The binder covered a mostly helical face of a sigma-70 family RNA polymerase sigma factor from the Terrabacteria group. That face combined a run of acidic side chains, a stretch of aromatic and aliphatic ones, and a polar rim.

Target sequence: MRALGRPAGDDDRPLIERVRKGDQDAARTLYERYFDRIYNYVYARLGRAEDAEDLAIDTMTRSLTRLDQFQDQGVAFSSWVYKIAHNATIDHYRRHGKVTLVSLEQATLPQSADPSELAVEQLSNEDLRIALRALTDEQQQVLILRFFQDLTAAQVAGIMGKSVGAVQALQHRALGSLERALQGRAVN

The starting design was a 64-residue minibinder: MKDYDVENMTEEEFEEVVEETKQVIKSLARSGRKEGRKLALEYFPDLAKFIMEFKEVQKEKKKR

Here is the predicted structure of the unmutated complex.
Amino acid sequence: MRALGRPAGDDDRPLIERVRKGDQDAARTLYERYFDRIYNYVYARLGRAEDAEDLAIDTMTRSLTRLDQFQDQGVAFSSWVYKIAHNATIDHYRRHGKVTLVSLEQATLPQSADPSELAVEQLSNEDLRIALRALTDEQQQVLILRFFQDLTAAQVAGIMGKSVGAVQALQHRALGSLERALQGRAVN
Amino acid sequence: MKDYDVENMTEEEFEEVVEETKQVIKSLARSGRKEGRKLALEYFPDLAKFIMEFKEVQKEKKKR
């Protein structure tokens, strides 16, 4: 899911210009390029698949309806889309409240009837996501953008409205907090 | 496919179509199957084209 394999020399600008002209193949490509990334970002923040799908679709749709605003910002399209996704997450928290670990009764296990949907290979990733959700909002954002989405500190600075130095300091603190949260979950 | 008259469409009508299409996409994505997500992907290109056509018409109207 990291973007290290992003095509060399490509950026989104040629694709976006085709989308502006109503090119449906370009729109399909844009969706395929970004939907899973945005879904994973939102899922890492919210922890519920249905909510993450809804917000990812909202994000993709909003990126289209606001596409004329993108040209005025001079930033990478990916940064633009992640900003929209972040704002959608914040709005979701305002509507439904942020889940706190202390306020939950011991939840029963999910009652999924489809064993093939139990993505067993995802268990270690789910432990990481649970630990991430215990961090502050800014700590979650910086770690997800830097490491799940493989964005540079400069790109993350643009998304978060911070200096590069502030992003690096926040990242350092966030990694420490994550390490402690993971050690608490893996108590031997 | 339903033909939309983007030349005479109000902003309110545009927003209604976008929201209705988005709800269809969300409903298909919630099917609980990968095939449902693929069907939702087929609707997104149509939505994108519709949005861009409306925006272009509004842009041309403002030049007048």

All structures and outcomes here were computed by a structure prediction model, and none was measured.

At the outset, the binder's first helix set Lys22, Lys26 and Arg30 against the target's Asp54 and Asp58. Its second helix laid Phe44, Ala48, Ile51 and Met52 around the target's Leu64. Each variant was built on the best design so far, called the reference, and compared with it.

Given F44V, the variant was expected to fall short of the reference in binding the target. Phe44, on the second helix, had rested against the target's Ala27, Tyr31, Met60 and Leu64. With valine, the model could not place the binder reliably, so the new contacts were unknown. A short side chain probably could not span the hydrophobic patch that the ring had covered.

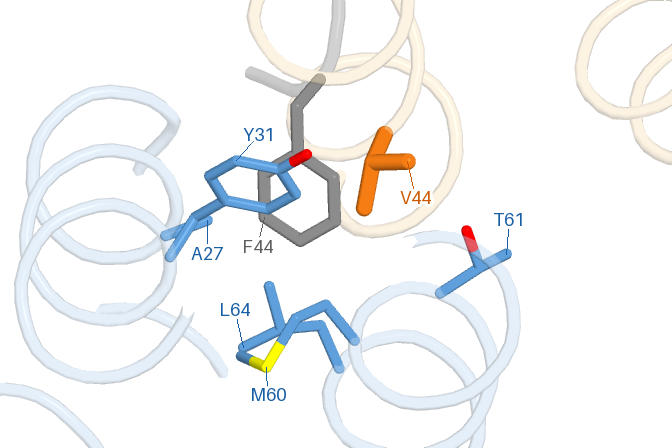
F44V beside the target's Ala27, Tyr31, Met60 and Leu64, with the old side chain gray, the new one orange and target residues blue. Throughout, dashed lines are the polar contacts of just the one model drawn; the text goes by what most predictions agree on, which may be fewer bonds.

Computationally, the binder carrying K26Y bound less well than the reference. Lys26 had lain along the target's Asp54 and Ile57 and formed a salt bridge with Asp58. This variant also lacked a dependable binding geometry. Lysine offers both a hydrocarbon stem and a positive tip, and tyrosine's lack of charge was a plausible handicap beside these aspartates.

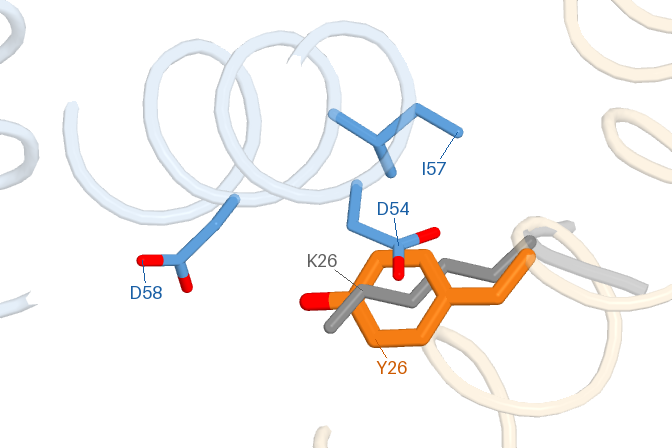
K26Y with the target's Asp54, Ile57 and Asp58.

Following K22I and R37Y, predicted affinity stayed about level with the reference. On the first helix, Ile22 kept the contact with the target's Thr61 but gave up lysine's salt bridge to Asp58. On the second, Tyr37 touched the target's Tyr31 as well as Phe35, which arginine had already reached. Added aromatic packing may have offset the lost charge pair, or neither may have mattered much. The starting design remained the reference.

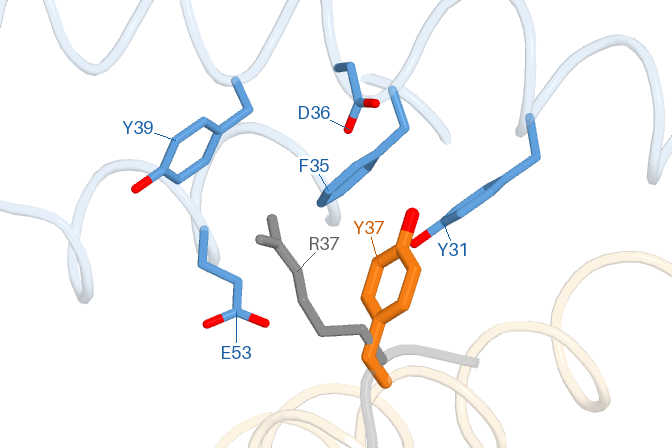
R37Y near the target's Tyr31 and Phe35.

Given L41V and E53D, the variant was expected to surpass the reference in binding. Leu41, on the second helix, had touched the target's Tyr31 and Glu32, whereas the smaller valine touched only Tyr31. The binder's residue 53 made no lasting contact as either glutamate or aspartate. The contacts did not explain the gain, and neither change could be credited alone. Both were carried forward.

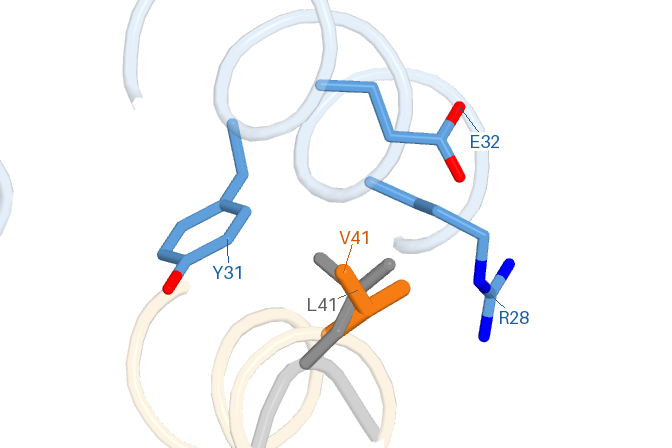
L41V beside the target's Arg28, Tyr31 and Glu32.

Computationally, the binder carrying K49N and I51F bound far less well than the new reference. On the second helix, Lys49 had leaned on the target's Gln24, and Ile51 on Leu64 and Thr65. The variant could not be positioned with confidence. Asparagine may have been too short or phenylalanine too bulky, but their effects could not be separated.

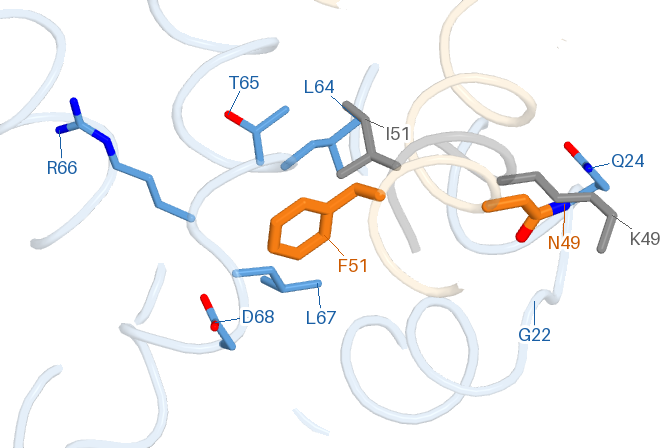
K49N and I51F with the target's Gln24, Leu64 and Thr65.

Following A29R, predicted affinity rose above that of the reference. Ala29, on the first helix, had simply touched the target's Glu53. Arginine formed a salt bridge with that glutamate, hydrogen-bonded to Tyr31 and lay against Phe35 and Ile57. The binder's Val41 also picked up a contact with the target's Glu32. Arginine probably suited this spot because its long stem could cover nonpolar surface while its charged end reached an acid. This variant became the reference.

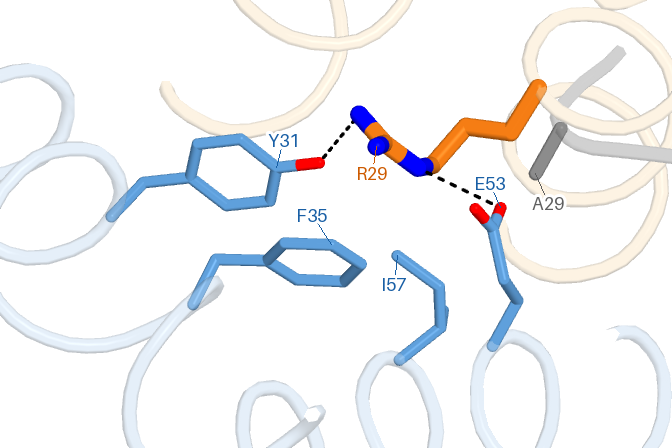
A29R among the target's Tyr31, Phe35, Glu53 and Ile57.

Given R30K and V57A, the variant was expected to fall far short of the reference. Lys30 kept the salt bridge that arginine had made with the target's Asp54, and the binder's residue 57 had no persistent contact before or after. The contacts therefore left the large drop unexplained. Arginine's broader hydrogen-bonding group, or valine's role within the binder itself, might have mattered.

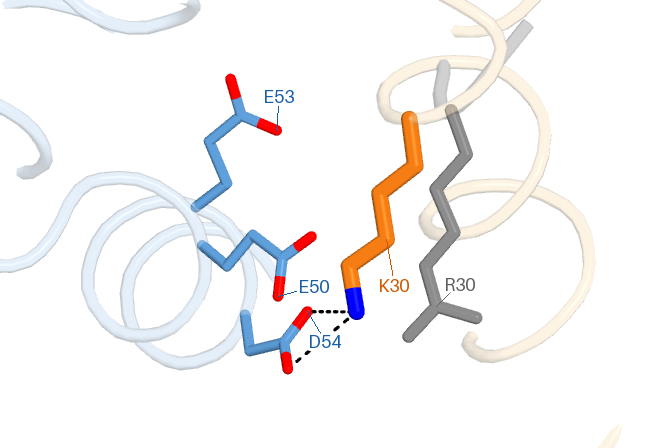
R30K near the target's Glu50, Glu53 and Asp54.

Computationally, the binder carrying K49F compared unfavorably with the reference. Where lysine had touched only the target's Gln24, the ring also reached Val19, Gly22, Asp23 and Ala27. Contacts changed elsewhere too. The binder's Lys26 switched its salt bridge from Asp58 to Asp54, Arg29 gained one with Asp36 but left Ile57, and the target's Thr61 met Phe44 instead of Lys22. Extra packing at one end may have come at the price of a poorer fit along the first helix.

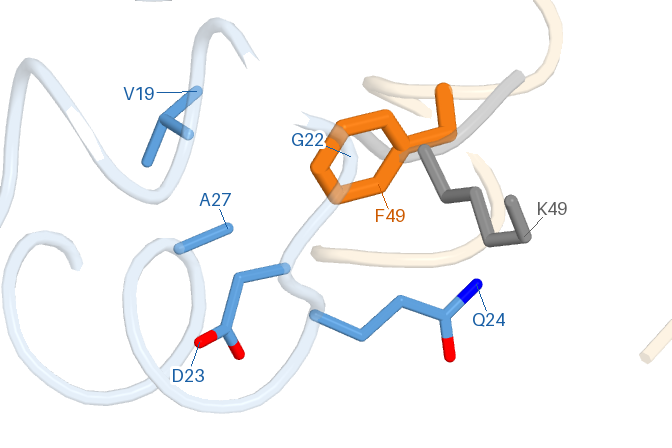
K49F against the target's Val19, Gly22, Asp23, Gln24 and Ala27.

Following E42D and A48E, predicted affinity dropped far below that of the reference. Asp42, on the second helix, preserved glutamate's salt bridge to the target's Arg28. Ala48 had sat against the target's Leu64, but Glu48 met Thr65 instead, and the binder shifted on the surface. Its Lys26 traded Asp58 for salt bridges with Glu50 and Asp54, and both Lys26 and Arg29 lost Ile57. A charge introduced beside hydrophobic surface was the likelier cause, though it was not tested alone.

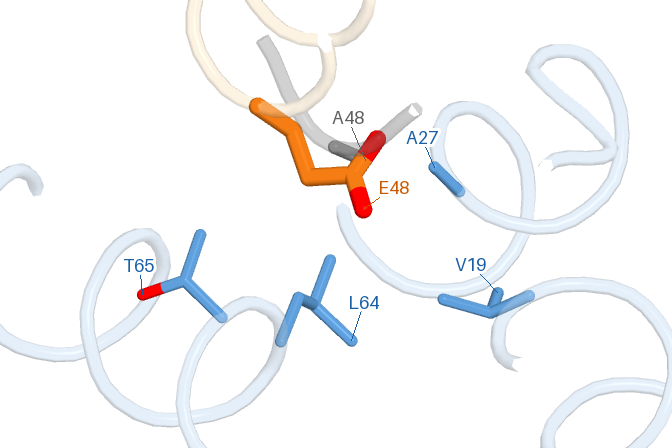
A48E near the target's Leu64 and Thr65.

Given K26Y and K49Q, the variant was expected to bind much more weakly than the reference. Tyr26 lay against the target's Glu53, Asp54 and Ile57, without lysine's salt bridge to Asp58. Gln49 stayed on the target's Gln24 and added a hydrogen bond, while the binder's Val41 lost Glu32. The result agreed with the earlier loss from K26Y alone, although K49Q may have contributed.

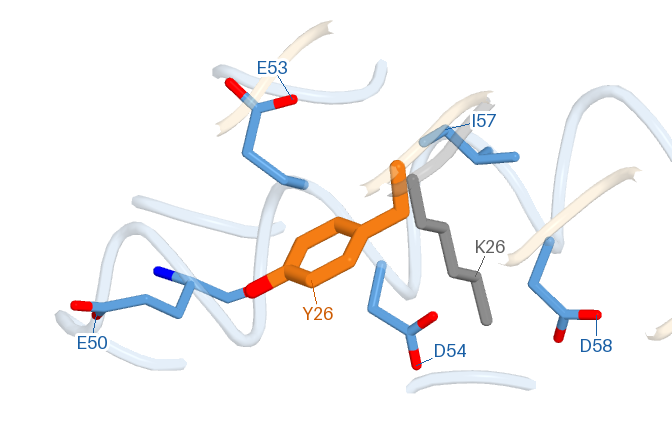
K26Y with the target's Glu53, Asp54, Ile57 and Asp58.

Computationally, the binder carrying E42L bound less well than the reference. Glu42 had paired with the target's Arg28, which leucine only grazed. The binder's Phe44 also lost the target's Ala27, and Ala48 lost Leu64. A hydrophobic side chain seemed a poor neighbor for this arginine and may have loosened the nearby packing.

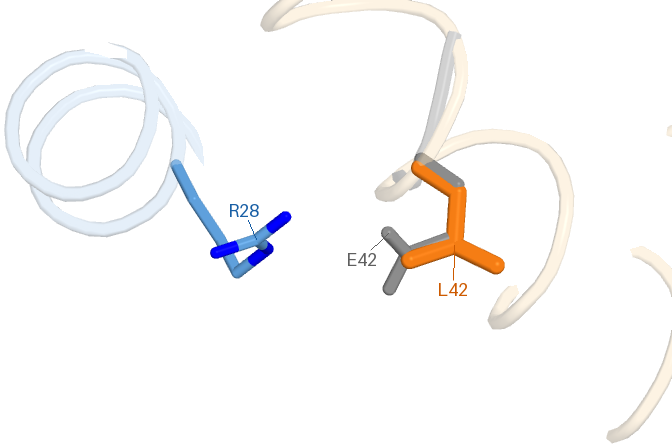
E42L beside the target's Arg28.

Following E42Y, predicted affinity decreased relative to the reference. Tyrosine gave up the salt bridge to the target's Arg28 and found no stable contact in its place. Aromatic rings can stack on arginine, but this one did not. Together with the leucine result, this suggested that large uncharged residues suited the position less well than an acid.

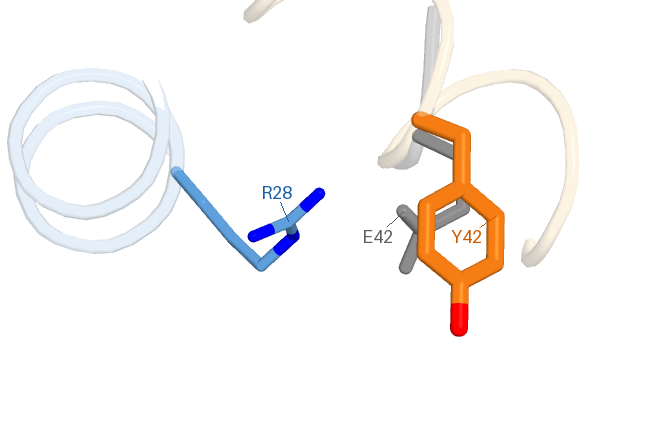
E42Y near the target's Arg28.

Given V18T and K26Y, the variant was expected to fall well short of the reference, by a wide margin. Residue 18, on the first helix, only brushed the target's Thr61 as either valine or threonine. Tyr26 retained the contacts with Asp54 and Ile57 but again lacked the bridge to Asp58. Packing alone apparently could not replace lysine there, though the share due to V18T was unknown.

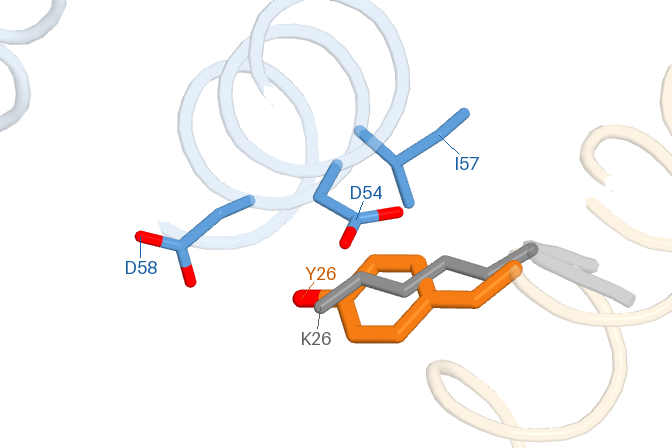
K26Y beside the target's Asp54, Ile57 and Asp58.

Computationally, the binder carrying E42D and P45G compared favorably with the reference. Asp42 made only a glancing contact with the target's Arg28, so that salt bridge was not indispensable. Pro45 had pressed on the target's Gln24 and Arg28, whereas glycine just skimmed those residues and Ala27. The binder's Met52 gained a contact with the target's Gly22. Smaller residues may have let the second helix settle more comfortably, but neither change was isolated. Both were carried forward.

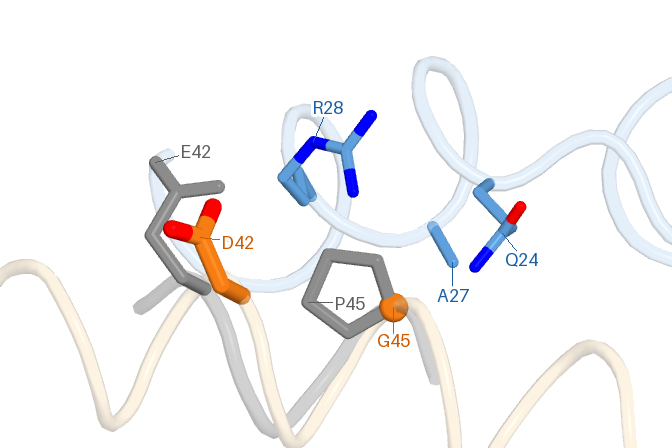
E42D and P45G with the target's Gln24, Ala27 and Arg28.

Following K22E and A48I, predicted affinity fell below that of the updated reference. Lys22 had touched the target's Thr61 and paired with Asp58, whereas glutamate brought a like charge close to that aspartate. Ile48 reached the target's Ala27 and Thr61 in addition to Leu64. Elsewhere, the binder's Asp42 and Asp46 gained polar contacts with Arg28 and Phe44 met Thr61, but Arg29 lost Ile57, Ile51 lost Leu64 and Met52 lost Val19. Repulsion, crowding or both could have accounted for the decline.

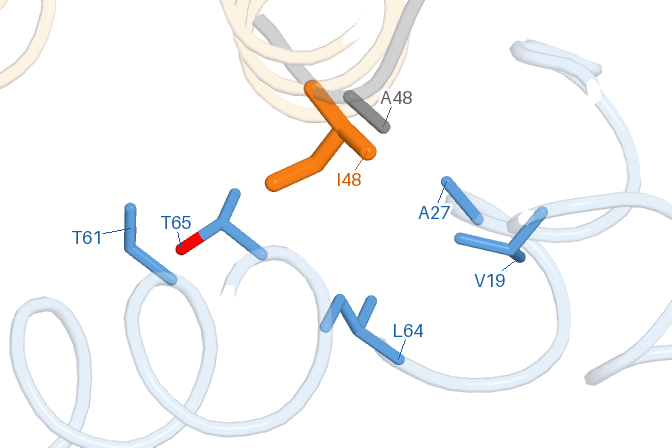
A48I among the target's Ala27, Thr61 and Leu64.

The best design overall carried A29R, L41V, E42D, P45G and E53D. It had a confidently modelled interface and was predicted to bind far better than the starting design.

Final sequence: MKDYDVENMTEEEFEEVVEETKQVIKSLRRSGRKEGRKLAVDYFGDLAKFIMDFKEVQKEKKKR

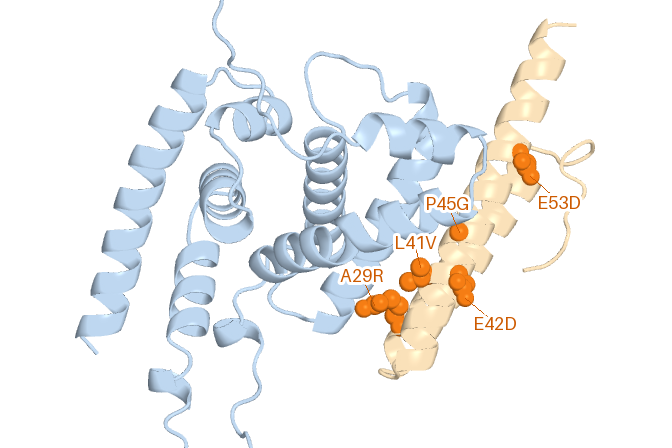
The final complex, with the target pale blue, the binder pale orange and side chains that differ from the start shown as orange spheres.

On the binder's first helix, the predictions favored long, positive side chains facing the target's acids: Lys26 at Asp58, Arg29 at Glu53 and Arg30 at Asp54, with Ile25, Lys26 and Arg29 also covering Ile57. The evidence was clearest for Lys26 and Arg29, each tested by a single change. Lys22 looked more negotiable, since isoleucine was tolerated in one paired change, although the variant with glutamate there fared worse.

On the second helix, they favored a large hydrophobic ring at position 44 and retention of Ala48, Ile51 and Met52 around the target's Leu64. Near the target's Arg28, the preferred combination was compact: Val41, Asp42 and Gly45. The predictions argued against valine at 44, tyrosine at 26, leucine or tyrosine at 42 and phenylalanine at 49, and less directly against charge or bulk at 48. Added contacts were not enough in themselves, particularly when the first helix lost part of its hold on the target's Ile57 and Asp58.